The target was a DUF2249 domain-containing protein from Sulfurovum sp., possibly a single domain of it, with the sequence: MIKIPLDARELEHPIPLQLAIGYLQKMSQEEYLYMLHRKRPVPLIELAKEKGFICLVEKDKQEVWHILISKNQEINLEELMDV

The starting binder was an antibody Fv: VH: QVHLVQSGAEVKEPGSSVTVSCKASGGNFGYFRFSWVRQAPGQGLEWMGGIVLIADLVTSAQRFQGRVTFTADESTTTVYMDLSSLRSDDTAVYYCARAELNLGDDSPSRFNGDNDSWGQGTLVTVSS VL: EIVMTQSPATLSLSSGERATLSCRASRSVKSGLAWYQQKPGQAPRLLIYDASTRATGFSARFAGSGSGTEFTLTISSLQSEDSAIYYCQQQRYFGPMTFGQGTKVEIK

Folding the sequences together gives this model.
Amino acid sequence: MIKIPLDARELEHPIPLQLAIGYLQKMSQEEYLYMLHRKRPVPLIELAKEKGFICLVEKDKQEVWHILISKNQEINLEELMDV
Amino acid sequence: QVHLVQSGAEVKEPGSSVTVSCKASGGNFGYFRFSWVRQAPGQGLEWMGGIVLIADLVTSAQRFQGRVTFTADESTTTVYMDLSSLRSDDTAVYYCARAELNLGDDSPSRFNGDNDSWGQGTLVTVSS
Amino acid sequence: EIVMTQSPATLSLSSGERATLSCRASRSVKSGLAWYQQKPGQAPRLLIYDASTRATGFSARFAGSGSGTEFTLTISSLQSEDSAIYYCQQQRYFGPMTFGQGTKVEIK
């Protein structure tokens, strides 16, 4: 699985959502989005699930949100999570 | 402060198609969910579907899938509903409605309800 | 799709009485629930969103409550201008947003 990193911790709305949507539209079955964010991106998560993507969302001890999204239904996102 | 102005009433033959337009003025066109809702005479509200521009997402109610198309033209801030294979039970007032989405972060509120807006409605009559 | 079921179909009360309208979702919608007021010949007006937040322009007499599958709209002192049909609707960012069949509120 190929990681598409997106560090959105210093980005202001709506840029994190726009970038993530763009990646979701282009990603292959071998790719997954790994997003870092200061806040839980509820609209992105709902959009991804509506489009049939799998998602894993965790907050680390430094209060950073880790969001993994893939269109590959057969992978285990927990194995790819760094939290 | 947002106005939604819909195209005028139409009388249609069974089996034909109709396009209803909905021009939005004011506000940020990109952050809106546009919905189409119809109401047959003496009946309740029926959600038909809509478009979310920033997400590039079009959804429709299952009963209209295959017959309805929703599109948008950003340059004219206009959304469209096309309904095909019309029949007499499609006679209704068709509304467009716009909701401003609160797409920022983990806000407890999903919507900015103060910017919810409805068009004046478009009567489509399908002759029997 | 989620089915929204409203009760009663018609609520006929005297002015000043408390009206209670119910809405049930076939599956949990969490707090994603709106109420609309519609008077004859008019487009619906958003009354309550996020289950309990009142839209600007409506009196504090209107209150929404509930979460999950069970929701209530209360009108604490019914006025003549409150005579209308009230619809609940599942609200989402994306996807289907079905309406209930409506509750007609009328003043005796």
């Amino acid at each position: 699985m190929i990681k598409i990193p997106l560090d959105a911790r210093e980005l202001e709305h709506p840029i994190p959502l726009q970038l993530a949507i763009g990646y979701l539209q282009k990603m292959s079955q071998e790719e997954y989005l790994y997003m870092l964010h200061r806040k839980r991106p509820v609209p992105l998560i709902e959009l991804a699930k509506e489009k049939g993507f799998i998602c894993l969302v965790e907050k680390d001890k430094q209060e950073v949100w880790h969001i993994l999204i893939s269109k590959n239904q057969e992978i285990n996102l927990e194995e790819l999570m760094d939290v | 402060q947002v106005h939604l102005v819909q195209s005028g009433a139409e009388v249609k033959e069974p089996g034909s198609s109709v396009t209803v337009s909905c021009k939005a003025s004011g506000g940020n066109f990109g952050y809106f969910r546009f919905s189409w809702v119809r109401q047959a005479p003496g009946q309740g509200l029926e959600w038909m579907g809509g478009i979310v521009l920033i997400a590039d997402l079009v959804t429709s109610a299952q009963r209209f899938q295959g017959r309805v198309t929703f599109t948008a033209d950003e340059s004219t801030t206009t959304v469209y509903m096309d309904l095909s294979s019309l029949r007499s039970d499609d006679t209704a007032v068709y509304y467009c409605a716009r909701a401003e989405l609160n797409l920022g972060d983990d806000s407890p509120s999903r919507f900015n309800g103060d910017n919810d807006s409805w068009g004046q409605g478009t009567l489509v009559t399908v002759s029997s | 799709e989620i089915v929204m079921t409203q009760s009663p179909a018609t609520l006929s009360l005297s002015s000043g009485e408390r009206a209670t309208l119910s809405c049930r979702a076939s599956r949990s919608v969490k707090s994603g629930l709106a109420w609309y007021q519609q008077k004859p010949g008019q487009a619906p007006r958003l009354l309550i969103y996020d289950a309990s937040t009142r839209a600007t322009g409506f009196s504090a007499r209107f209150a929404g409550s509930g979460s999950g599958t069970e929701f209530t709209l209360t009108i604490s002192s019914l006025q003549s201008e409150d005579s209308a049909i009230y619809y609940c609707q599942q609200q989402r960012y994306f996807g289907p947003m079905t309406f209930g069949q409506g509750t007609k509120v009328e003043i005796k």

Numbering runs sequentially along each chain; binder residues carry the prefix VH or VL, and unprefixed residues belong to the target. All structures and binding outcomes were computed, not measured.

The site combined helical and loop surfaces. Initially, VH Y31 and VH I54 rested against P14, the latter also against Q18. In CDR-H3, VH L103 lay on L17 and P43, VH D105 on K39 and VH D106 on R40, while VH R110 formed a salt bridge with E46. In CDR-L3, VL R92 paired with E50, VL Y93 covered P43 and E46, and VL F94 covered P43 and L47. Each candidate was built on, and compared with, the best design so far, termed the template.

## Candidate 1: VL Y93R

The VL Y93R variant was predicted to bind far better than the starting design, and became the template. The tyrosine had only packed against P43 and E46. Arginine kept the P43 contact and formed a salt bridge with E46, so its long, positively tipped side chain probably suited a proline beside an acid. Elsewhere, VH R110 lost its bridge to E46 and VH L103 left P43. CDR-H2 gained backbone hydrogen bonds from VH A55 and VH D56 to K51, and VH L57 settled against E50.

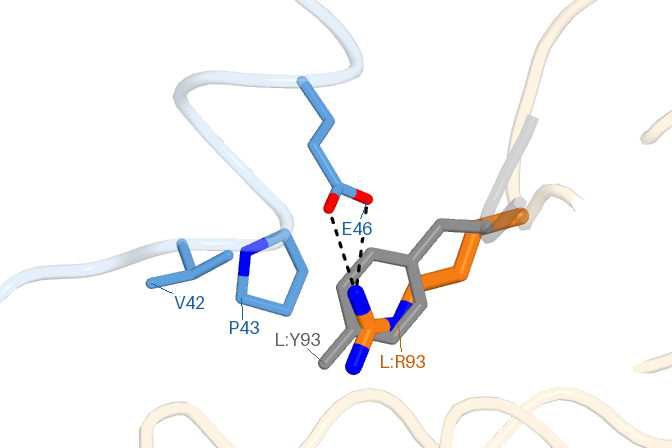
VL Y93R near V42, P43 and E46, with the old side chain in gray, the new in orange and target residues in blue. In every panel, a dashed line is a polar contact in that particular model; the description keeps to bonds found in a majority of the models.

## Candidate 2: VH I54F, G104D, P108D and VL R92S

The binder was changed by VH I54F, VH G104D, VH P108D and VL R92S. Predicted binding improved, and all four were carried forward. VH F54 packed against I21, which the isoleucine had only grazed, plausibly because the larger ring reached this hydrophobic helix residue. VH position 104 remained marginal to the interface, and VH position 108 made no stable contact either way. VL S92 gave up the salt bridge with E50, which was thus dispensable in this combination. No single mutation could be credited.

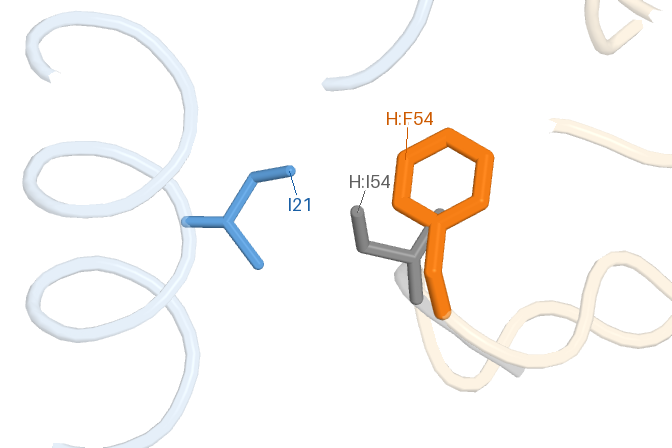
VH I54F beside I21.

## Candidate 3: VL K30R

VL K30R had essentially no effect on predicted binding, and the template was unchanged. Neither side chain at this CDR-L1 position held a lasting contact with the target, and the charge was conserved.

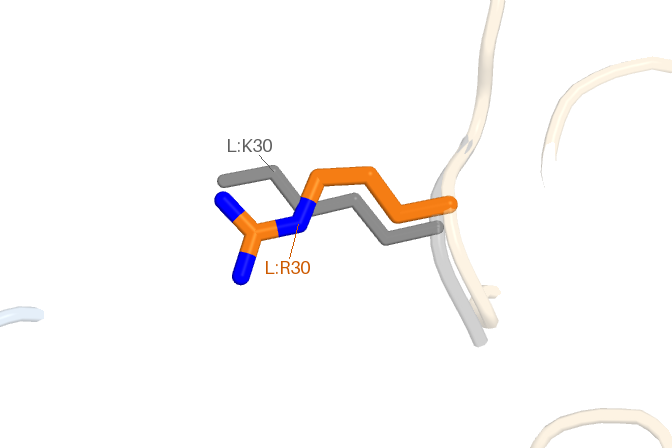
VL K30R, with no target residue close enough to be drawn.

## Candidate 4: VL F94E

Computed against the template, VL F94E was negative for binding and was discarded. The phenylalanine had lain across P43, E46, L47 and E50, whereas glutamate made no stable contact. An acid was probably ill suited to a hydrophobic patch flanked by two glutamates. The pose shifted, and VH D105 lost H37, K39 and P41. New contacts, including a salt bridge from VH R33 to E50, evidently did not compensate.

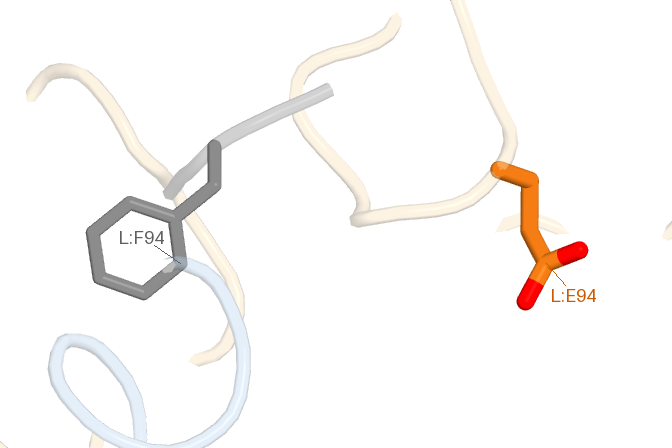
VL F94E, with the old binder laid onto the new pose and no target residue close enough to be drawn.

## Candidate 5: VH D105S

The VH D105S variant was predicted to bind far worse and was rejected. The aspartate had hydrogen-bonded to the strand residue H37 and packed against K39 and P41; serine merely brushed K39. As the pose shifted, VH D106 lost its salt bridge with K39 and VH D56 its bond to K51. The aspartate therefore appeared to anchor CDR-H3 in a way that a shorter, neutral side chain could not.

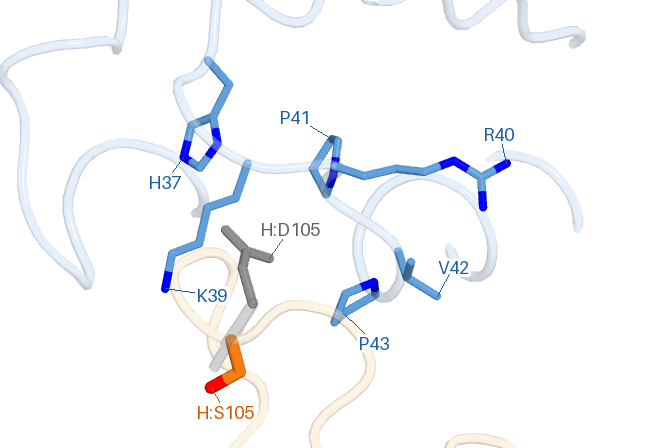
VH D105S near H37, K39, R40, P41, V42 and P43.

## Candidate 6: VH Y31E, D56E, T59A and D105Q

VH Y31E, D56E, T59A and D105Q were introduced together. Predicted binding was impaired, and none was kept. VH Q105 packed against H37, K39 and P41 but lacked the hydrogen bond to H37, and VH D106 again lost its salt bridge. VH E31 and VH A59 shed faint contacts with Q18 and E50, respectively, while VH E56 kept the backbone bond to K51 and reached Q25. Losing the aspartate at VH 105 was a plausible cause, though it was not isolated here.

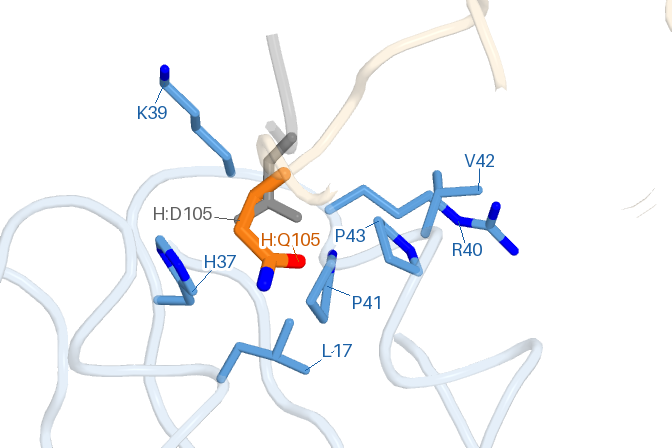
VH D105Q near L17, H37, K39, R40, P41, V42 and P43.

## Candidate 7: VH D56H

VH D56H was about neutral for predicted binding and was not adopted. Histidine added packing against Q25 and preserved the hydrogen bond to K51. Because that bond used the backbone, it probably depended little on the side chain.

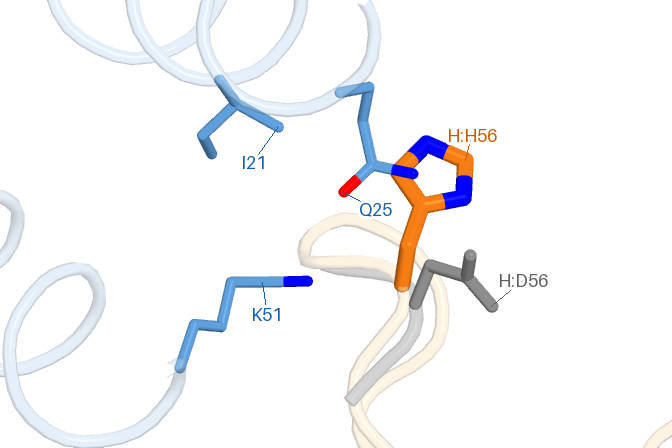
VH D56H near I21, Q25 and K51.

## Candidate 8: VL F94L

Relative to the template, the computed outcome of VL F94L was strongly negative, and it was set aside. Leucine held none of the ring's contacts with P43, E46, L47 and E50. VL R93 also left P43, and the bridge between VH D106 and K39 disappeared. Hydrophobicity alone seemed insufficient here.

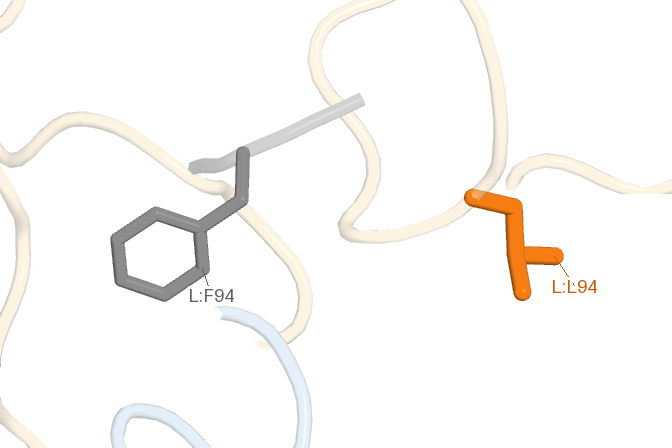
VL F94L, with the old binder laid onto the new pose and no target residue close enough to be drawn.

## Candidate 9: VH D116E

The VH D116E variant was predicted to bind better and became the template. Neither acid at this CDR-H3 position touched the target consistently, so the contacts did not explain the gain.

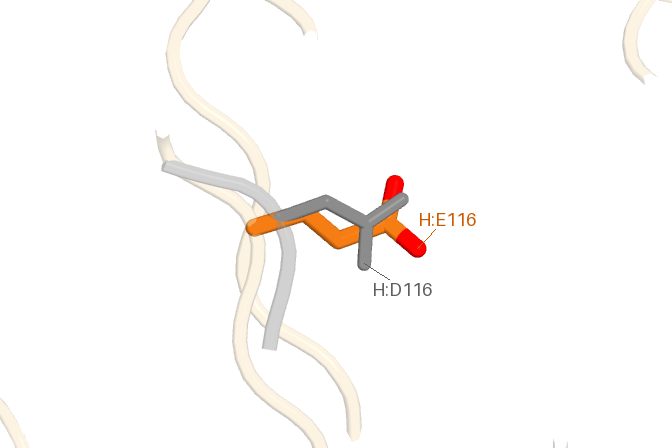
VH D116E, with no target residue close enough to be drawn.

## Candidate 10: VL F94L

The new template was also changed by VL F94L. A large impairment of predicted binding followed, and phenylalanine was retained. This time leucine reached E46 and L47 but missed P43 and E50, and VH L57 lost L47. The broad ring may have both spanned the patch and supported the packing of CDR-H2.

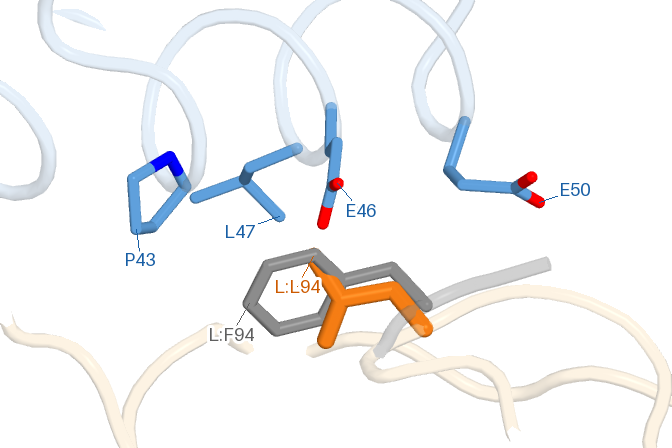
VL F94L near P43, E46, L47 and E50.

## Candidate 11: VL R93Y

The reversion VL R93Y was highly unfavorable for predicted binding and was rejected. Tyrosine packed against V42, P43 and E46 and made a backbone hydrogen bond to E46, but the salt bridge was gone, as was the packing of VH D106 on K39. Together with the first candidate, this suggested that pairing with the charge of E46 mattered more than broader contact.

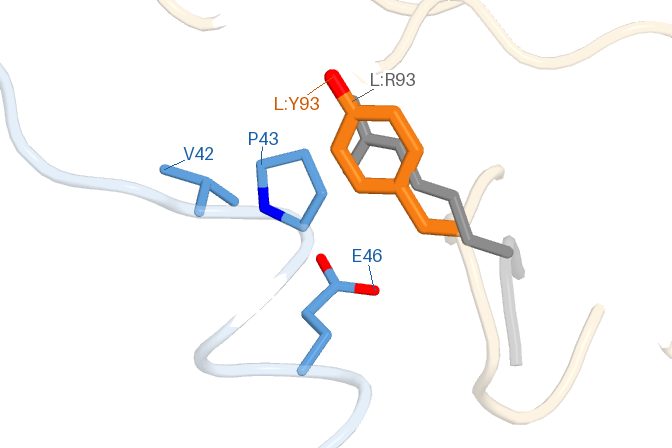
VL R93Y near V42, P43 and E46.

## Candidate 12: VH D105M

Computed against the template, VH D105M was strongly negative for binding and was dropped. Methionine spread over P16, L17, H37, P41 and P43, but lost the hydrogen bond to H37 and the contact with K39; VH L57 also left L47. As with serine and glutamine, the missing carboxylate was the likely problem, and added hydrophobic surface did not replace it.

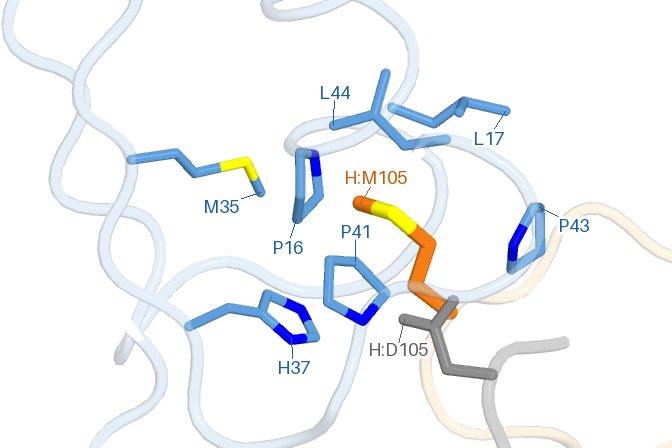
VH D105M near P16, L17, M35, H37, P41, P43 and L44.

## Candidate 13: VL F94V

The VL F94V variant was predicted to bind far worse and was not kept. Valine still touched E46, L47 and E50 but not P43, and VH L57 again lost L47. Every replacement at this position had forfeited P43, suggesting that the ring's reach to the proline was important.

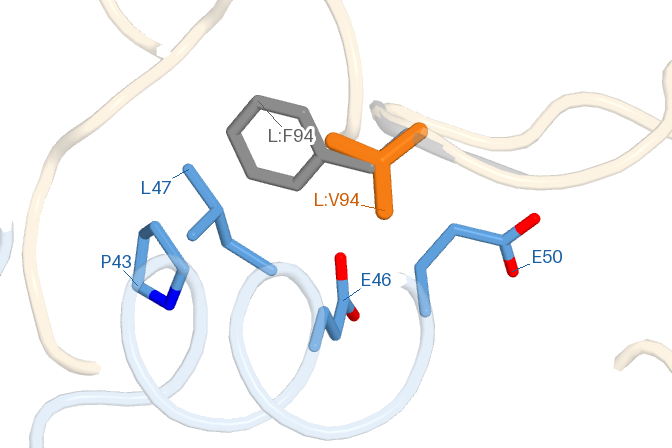
VL F94V near P43, E46, L47 and E50.

## Candidate 14: VH L57Y, D104S and VL R93K, G95D

The binder was changed by VH L57Y, VH D104S, VL R93K and VL G95D. Predicted binding fell sharply, and the template stood. No reliable pose emerged, so new contacts could not be assigned. In the template, VH L57 had packed on L47 and E50 and VL R93 had bridged to E46, while VH D104 and VL G95 were peripheral. Crowding by tyrosine, lysine's shorter reach or an added acid near E50 might each have contributed.

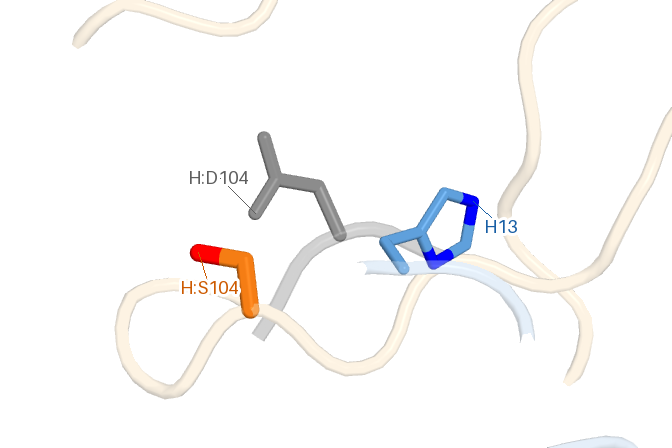
VH D104S near H13.

## Candidate 15: VH D106E

VH D106E made no appreciable difference to predicted binding and was not adopted. Both acids packed against K39 and formed a salt bridge with it, the flexible lysine presumably accommodating the extra length.

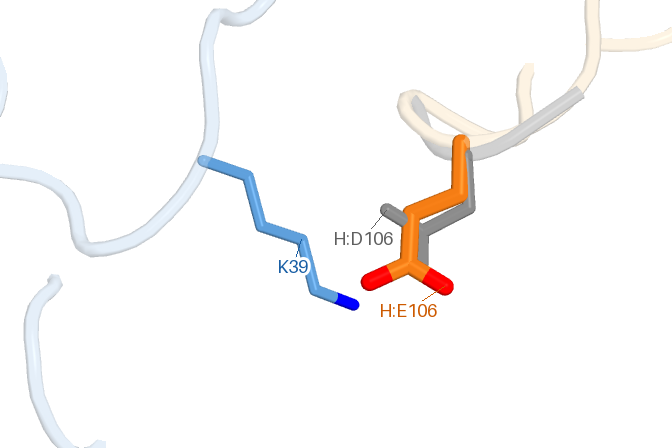
VH D106E beside K39.

## The final design and the target's preferences

The best design was candidate 9, carrying VH I54F, G104D, P108D and D116E with VL R92S and Y93R. It had a confidently modelled interface and was predicted to bind far better than the starting design.

Its sequence was: VH: QVHLVQSGAEVKEPGSSVTVSCKASGGNFGYFRFSWVRQAPGQGLEWMGGIVLFADLVTSAQRFQGRVTFTADESTTTVYMDLSSLRSDDTAVYYCARAELNLDDDSDSRFNGDNESWGQGTLVTVSS VL: EIVMTQSPATLSLSSGERATLSCRASRSVKSGLAWYQQKPGQAPRLLIYDASTRATGFSARFAGSGSGTEFTLTISSLQSEDSAIYYCQQQSRFGPMTFGQGTKVEIK

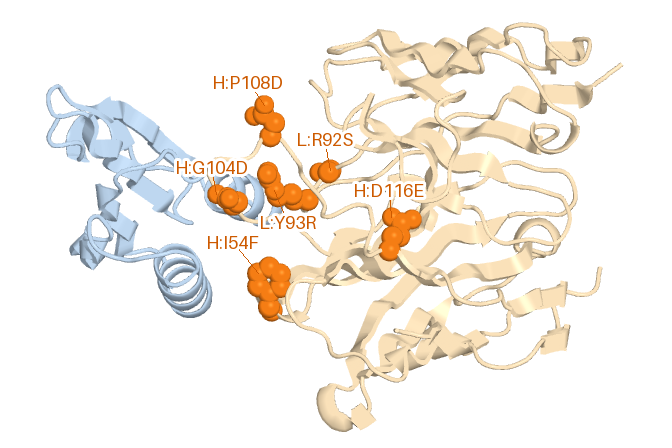
The final complex, with the target in pale blue, the binder in pale orange and side chains that differ from the start as orange spheres.

The predictions favored three main anchors: arginine at VL 93 to pair with E46, phenylalanine at VL 94 to span P43, E46, L47 and E50, and aspartate at VH 105 to hydrogen-bond with H37. Either acid served at VH 106, opposite K39. Hydrophobic support came from VH F54 on I21, VH L57 on L47 and VH L103 on L17, although none was tested alone. VH 56, which bound K51 through its backbone, tolerated histidine, and glutamate was preferred at VH 116 for no evident reason. The predictions argued against smaller or acidic residues at VL 94, neutral residues at VH 105, and trading either charged anchor for more extensive packing.